Scientist: Our target is an archaeal nascent polypeptide-associated complex protein, or possibly one domain of it. The site spans a helix, neighbouring strands and loops.

The target sequence is MILMIPGRINPRQLRNLMKQFGIQIEELKNVKEVTITFESGEKIHFTRPSVTIIKSQEGEMFQIIGKYELVRESPSEAFTEEDIRIVMEKANVDRNQAIKALKKANGNPAEAIMLILSGEI

The starting minibinder, 63 residues long, is NEEEEFFLFGGKGKSPVYKQAFRIIIRNLKKQGVSKDSIATLLYPTAREFGVTDKELMELINE

Colleague: Every structure and binding outcome here is a prediction from modelled complexes, with nothing measured. Each candidate is compared with the parent, the best design so far, and its substitutions carry forward only if it replaces that parent.

Scientist: Binder V17 rests against target I25, T52, I54, M61 and Q63, and binder F22 against target L14. Any binding benefit from V17Y with F22W?

Colleague: None. The pair is a large predicted liability, with no reliable placement on the target. Either larger ring might crowd a close-fitting surface.

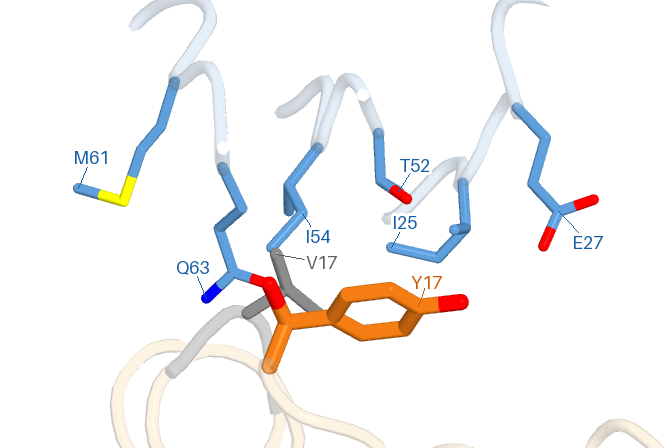
V17Y near target I25, T52, I54, M61 and Q63, with the old side chain gray, the new one orange and target residues blue. Only one of the repeated predictions is pictured each time, with dashes for its possible hydrogen bonds; the text counts only contacts that most of the models share.

Scientist: Binder G13, in a loop, has no lasting contact, while N28 meets target F21. What happens to binding with G13Q and N28D?

Colleague: It likely drops sharply, and the binder's position becomes uncertain. A negative charge may sit poorly against F21's nonpolar ring, though G13Q could contribute.

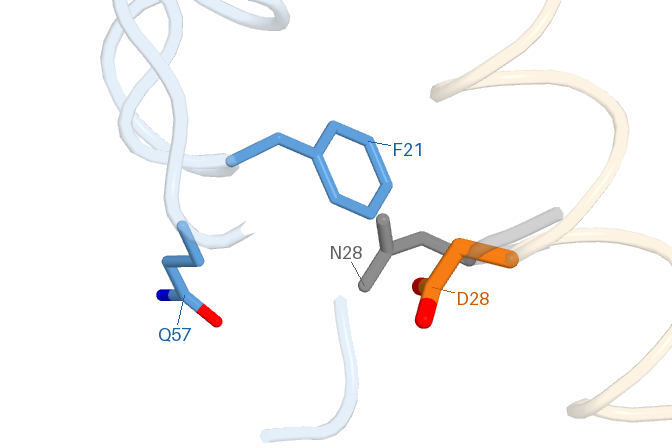
N28D near target F21 and Q57.

Scientist: Binder F22 touches target L14, and I24 touches target I23 and E58. With F22W and I24T, does the binder become less sticky?

Colleague: Yes, far less sticky in the prediction, with no dependable docking. Threonine offers less nonpolar surface, and tryptophan is again suspect, but neither is isolated.

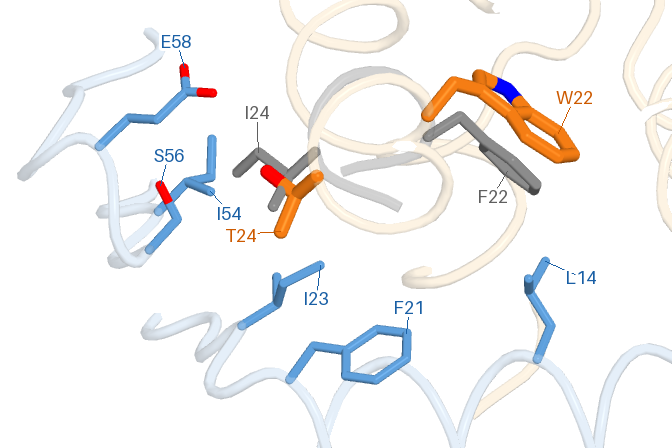
I24T and F22W near target L14, I23 and E58.

Scientist: Binder R27 forms a salt bridge with target E58, and N28 lies against target F21. Gain, loss or no change from R27K and N28S?

Colleague: A predicted loss, with an unresolved binding geometry. Lysine keeps the charge but may not reproduce arginine's reach and hydrogen bonding, while serine may cover less of F21.

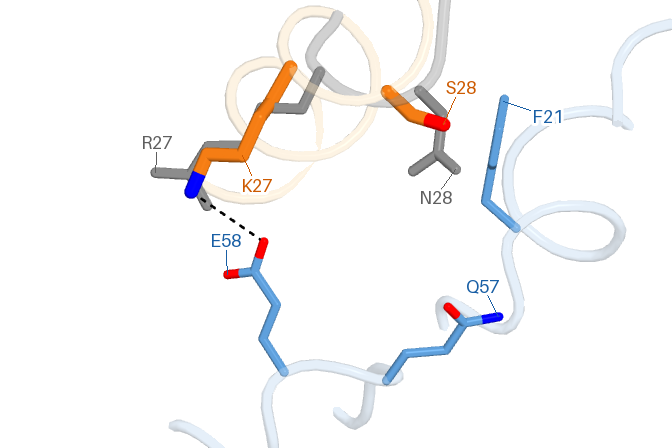
N28S and R27K near target F21, Q57 and E58.

Scientist: Binder loop residues G10 and G13 don't consistently touch the target. Does binding get worse or better with G10K and G13A?

Colleague: Better, by prediction, so this becomes the parent. Neither new residue makes a stable contact. Replacing flexible glycines might steady the loop, but the contacts offer no explanation.

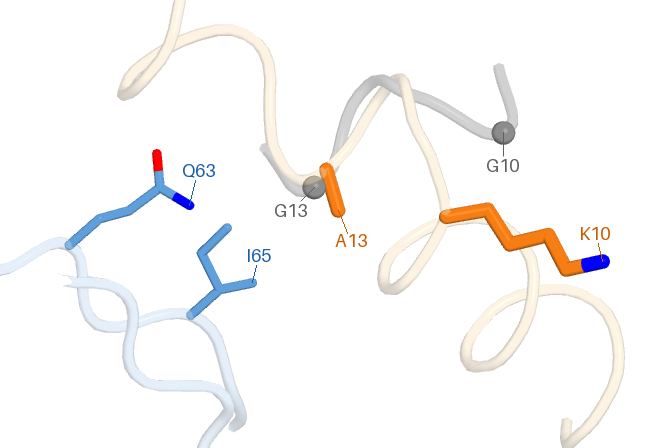
G13A and G10K with target Q63 and I65.

Scientist: Binder A21 grazes target I23, I25 and I54, and F50 meets target P11 and L14. Any benefit from A21E with F50W?

Colleague: None. It's a major predicted liability, without a trustworthy complex. Burying glutamate among isoleucines would be costly, and tryptophan may add crowding.

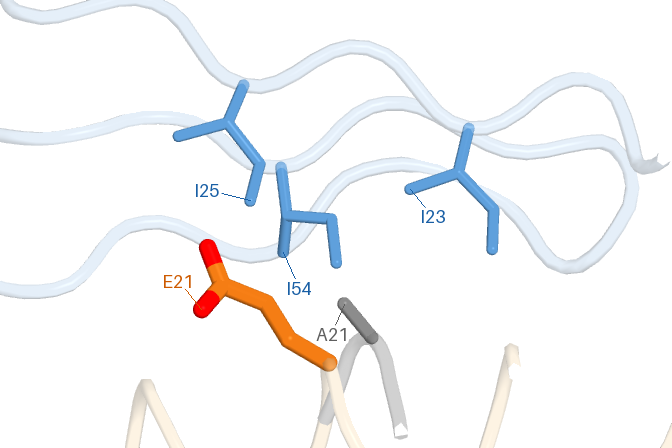
A21E near target I23, I25 and I54, with the variant laid onto the parent's pose.

Scientist: Binder A13 lacks a regular partner. V17 contacts target I25, T52 and I54, with a backbone hydrogen bond to target Q63. What happens with A13F and V17Q?

Colleague: Binding likely falls steeply, and no convincing arrangement emerges. Polar glutamine may suit this largely nonpolar patch poorly, though the bulky loop substitution could also matter.

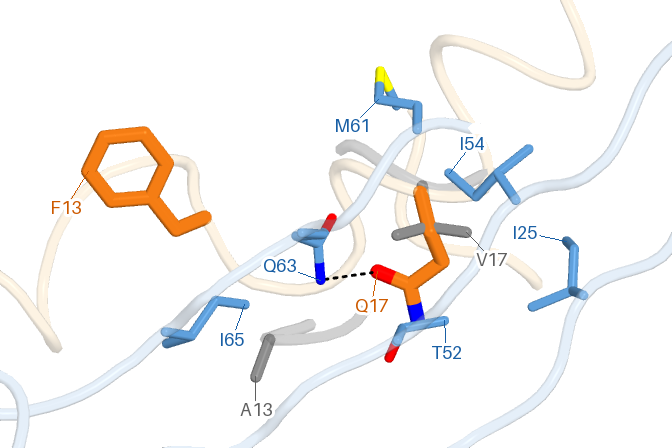
V17Q and A13F near target I25, T52, I54 and Q63.

Scientist: Binder N28 meets target F21. L42 touches target I5, R8 and I9, and hydrogen-bonds backbone to backbone with I9. Do N28W and L42I make it less sticky?

Colleague: Yes, much less, the prediction says, and its placement is unclear. Isoleucine branches near the backbone and might disturb that bond, or tryptophan might not fit.

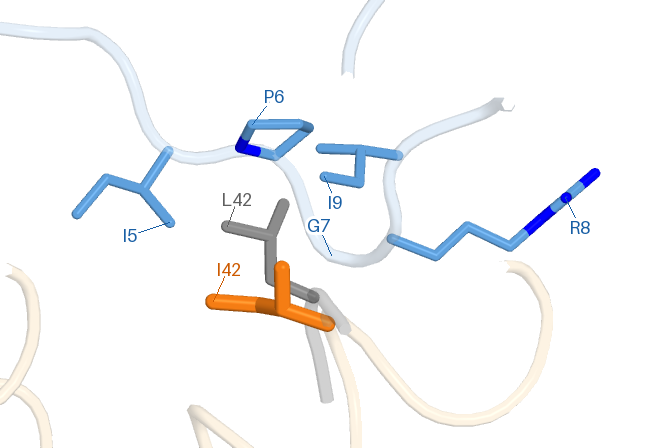
L42I near target I5, R8 and I9.

Scientist: Binder K14 brushes target Q63, and I24 contacts target I23 and E58. Gain, loss or no change from K14V and I24L?

Colleague: A predicted loss. V14 finds no partner, L24 keeps only target I23, and binder P16 leaves target Q63. New contacts with target M18 and F21 apparently don't compensate.

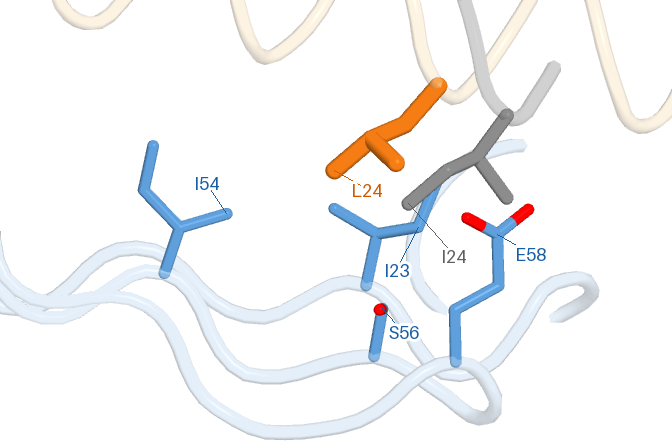
I24L near target I23, I54, S56 and E58.

Scientist: Binder L8 makes no persistent contact, and A21 only skims target I23, I25 and I54. Is binding worse or better with L8A and A21V?

Colleague: Better, most likely, making this the parent. V21 nestles against target M18, I23 and I25, plausibly filling space alanine leaves empty, although A8 could help without touching the target. Binder I24 also trades target E58 for S56.

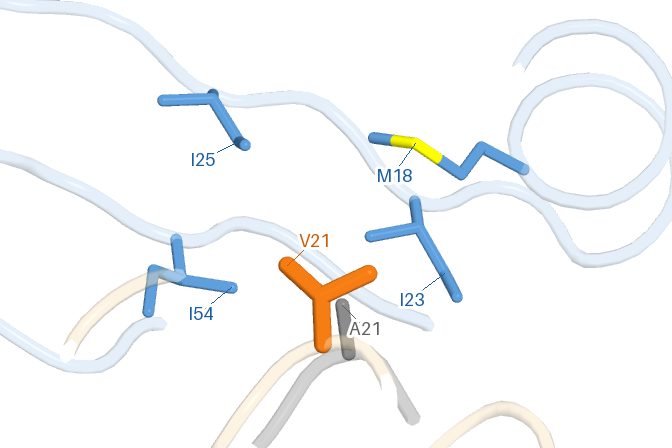
A21V near target M18, I23, I25 and I54.

Scientist: Binder V21 meets target M18, I23 and I25. In the third helix, T41 brushes target G7 and R8, L43 meets I9, and F50 meets P11 and L14. Any benefit from V21I, T41Y, L43I and F50Y?

Colleague: None, they're a predicted liability. Y41 leans on target G7 and I43 keeps I9, but I21 loses I23 and Y50 loses P11. Binder V17 and Y18 also leave target I25, suggesting a poorer fit.

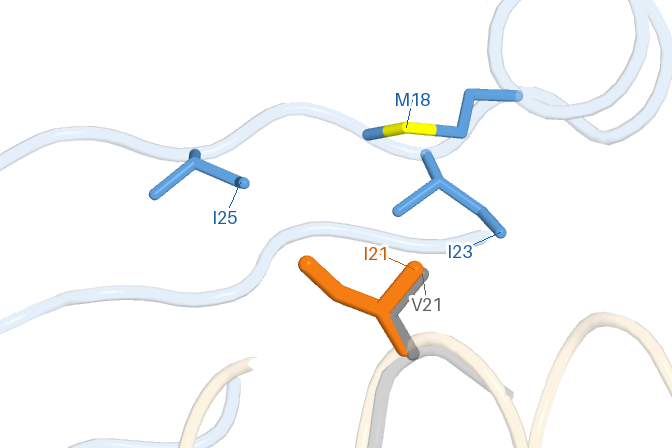
V21I near target M18, I23 and I25.

Scientist: Binder Q32 touches target M1 and F21, and E49 touches target P11. What happens with Q32Y and E49R?

Colleague: Binding likely goes down. Y32 keeps target F21 but loses M1, and R49 still meets P11. The charge reversal could matter, but these contacts don't settle the cause.

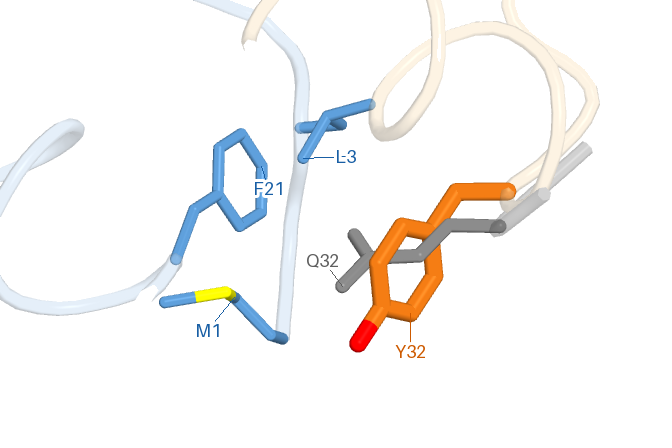
Q32Y near target M1, L3 and F21.

Scientist: Binder P16 and V34 graze target Q63 and L3, respectively. F22 meets target L14, and R27 pairs with target E58. Is the binder less sticky with P16F, F22M, R27V and V34L?

Colleague: Yes, far less, as modelled. F16 reaches target I65, but M22 scarcely reaches L14, and V27 and L34 lack partners. Losing both the salt bridge and aromatic packing may outweigh the addition.

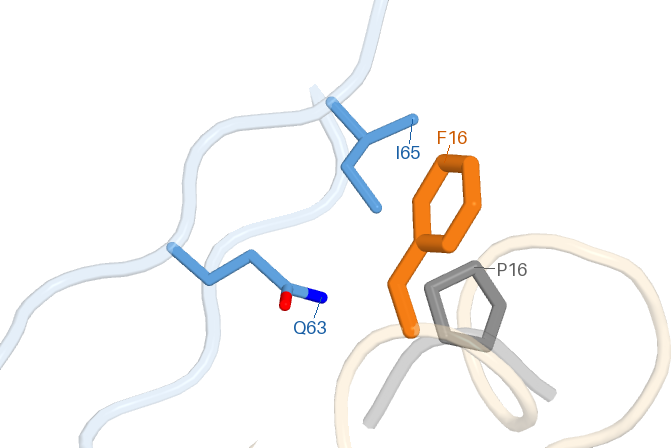
P16F near target Q63 and I65.

Scientist: Binder Y18 rests on target I25, and R27 bridges to target E58. Gain, loss or no change from Y18D and R27Q?

Colleague: A large predicted loss, with no well-defined complex. Aspartate puts charge beside a nonpolar residue and glutamine cannot form the salt bridge, so either could be responsible.

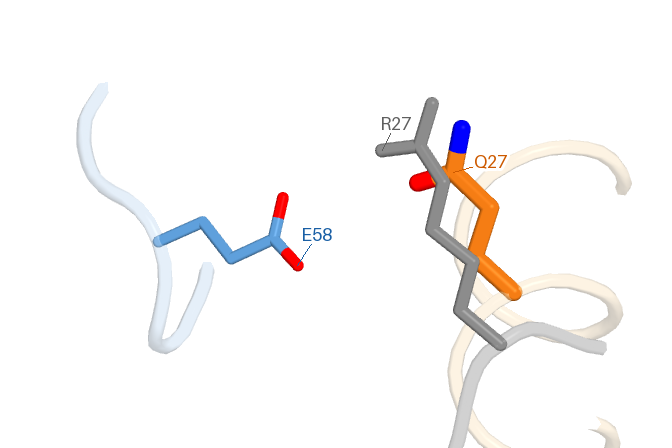
R27Q near target E58.

Scientist: Binder A8 has no settled contact, while V21 meets target M18, I23 and I25. Worse or better with A8V and V21I?

Colleague: Worse, most likely. V8 reaches target K67 and I21 keeps valine's partners, yet binder V17 and Y18 lose target I25. That happens in both V21I candidates, suggesting the extra carbon pushes neighbours away.

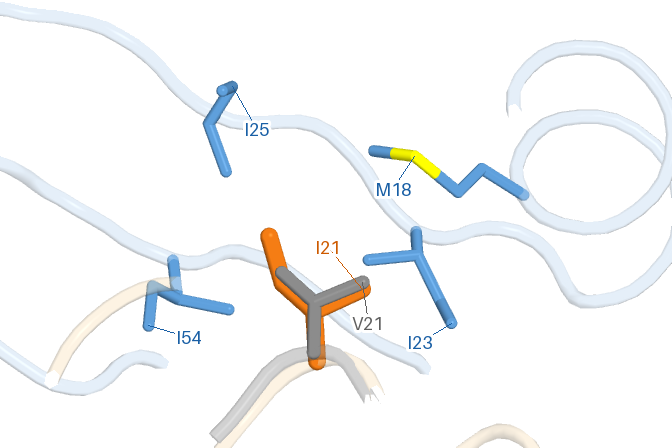
V21I near target M18, I23, I25 and I54.

Scientist: Binder Q20 lies against target I54 and M61, and E49 against target P11. Any benefit from Q20F with E49V?

Colleague: None, a large predicted liability. F20 keeps the same partners, V49 loses target P11, and binder I24 loses target S56. Those modest changes don't fully explain the drop.

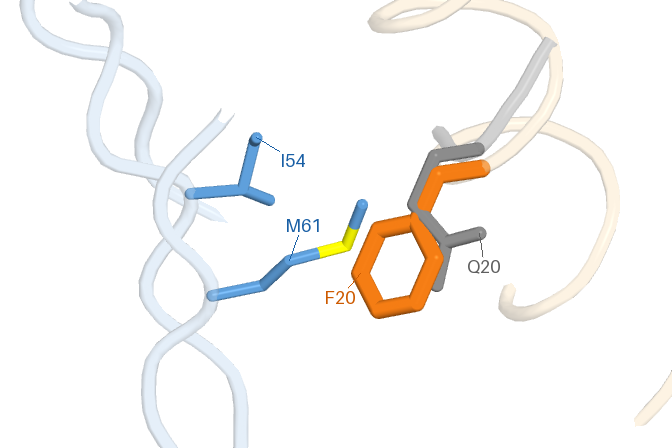
Q20F near target I54 and M61.

Scientist: Binder E2 and F7 have no sustained contacts. Y18 meets target I25, and I24 meets target I23 and S56. What happens with E2N, F7M, Y18M and I24Y?

Colleague: Binding likely goes up, and this becomes the parent. Y24 spans target I23, I54, S56 and E58, and M7 meets target P11. Binder N2 brushes target R15, and binder M18 skims target L14 and I25. Binder F9 gains target I25 and T52, while V17 and V21 release that isoleucine. Tyrosine's broad ring and polar tip plausibly suit this mixed surface, but the credit belongs to the whole set.

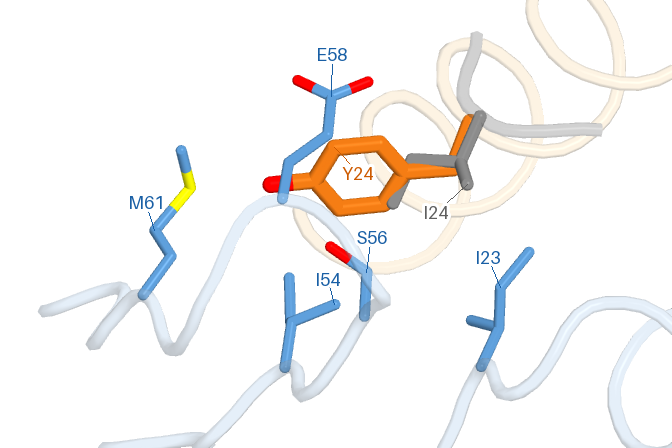
I24Y near target I23, I54, S56, E58 and M61.

Scientist: Binder K10 now touches target P11, and T41 grazes target R8. Do K10M and T41I make it less sticky?

Colleague: Yes, less sticky by prediction. M10 meets target M18 and I25 instead, while I41 still only grazes R8. Despite other new contacts, binder F6 loses target L14, F9 loses target T52, and K14 loses its salt bridge with target E27. Methionine may be pulling the loop out of position.

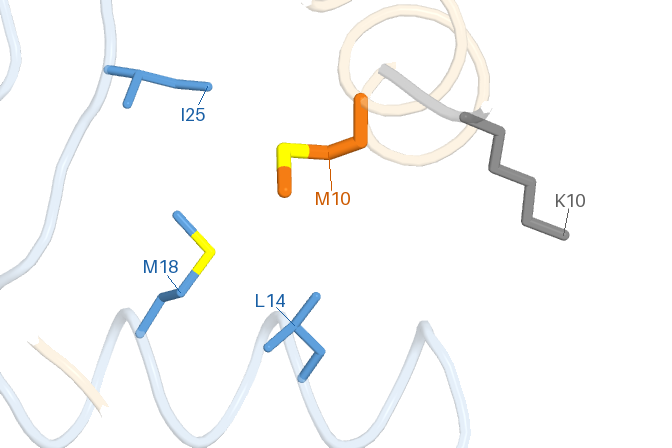
K10M near target L14, M18 and I25, with the old binder laid onto the new pose.

Scientist: Binder R27 pairs with target E58. T46 touches target I9 and L14 and hydrogen-bonds to I9's backbone. Gain, loss or no change from R27H and T46Y?

Colleague: A large predicted loss. H27 has only a hydrogen bond to target E58. Y46 trades the I9 bond for bonds to target Q13 and the N10 backbone. The binder shifts, its F6 leaving target R15 and M18, perhaps because the ring needs more room.

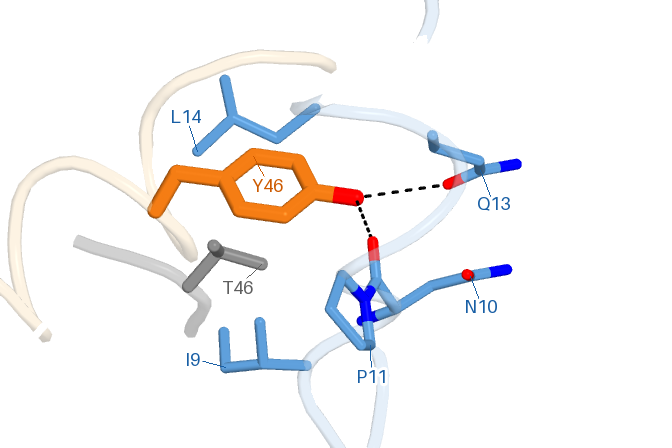
T46Y near target I9, N10, Q13 and L14.

Scientist: Which design comes out best overall?

Colleague: The one carrying E2N, F7M, L8A, G10K, G13A, Y18M, A21V and I24Y. It is predicted to bind far better than the start, with a confidently modelled interface.

Its sequence is NNEEEFMAFKGKAKSPVMKQVFRYIIRNLKKQGVSKDSIATLLYPTAREFGVTDKELMELINE

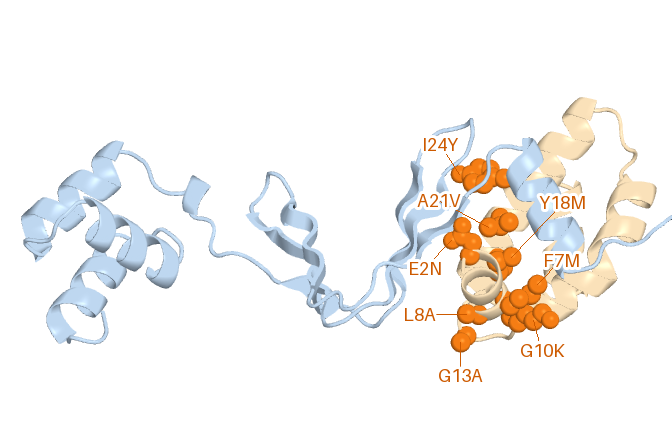
The whole final complex, with the target pale blue, the binder pale orange and side chains that differ from the start as orange spheres.

Scientist: So what does this target want from a binder?

Colleague: The predictions favor closely fitted nonpolar side chains over target L14, M18, F21, I23, I25 and I54. The binder's second helix supplies V17, V21, F22, Y24 and I25, helped by F6 and F9 from the first. Valine seems the best size tried at 21, while 24 accommodates a broad ring.

Around that core, they favor positive charges at binder 27 and 14, facing target E58 and E27, and modest polar residues at 20 and 28. In the third helix, leucine at 42 and compact threonine at 46 hydrogen-bond to target I9's backbone, while phenylalanine at 50 covers target P11 and L14.

They disfavor acidic residues at binder 18, 21 and 28, larger rings at 17, 22, 46 and 50, and replacing R27. Since substitutions always come in groups, each of those warnings remains an inference.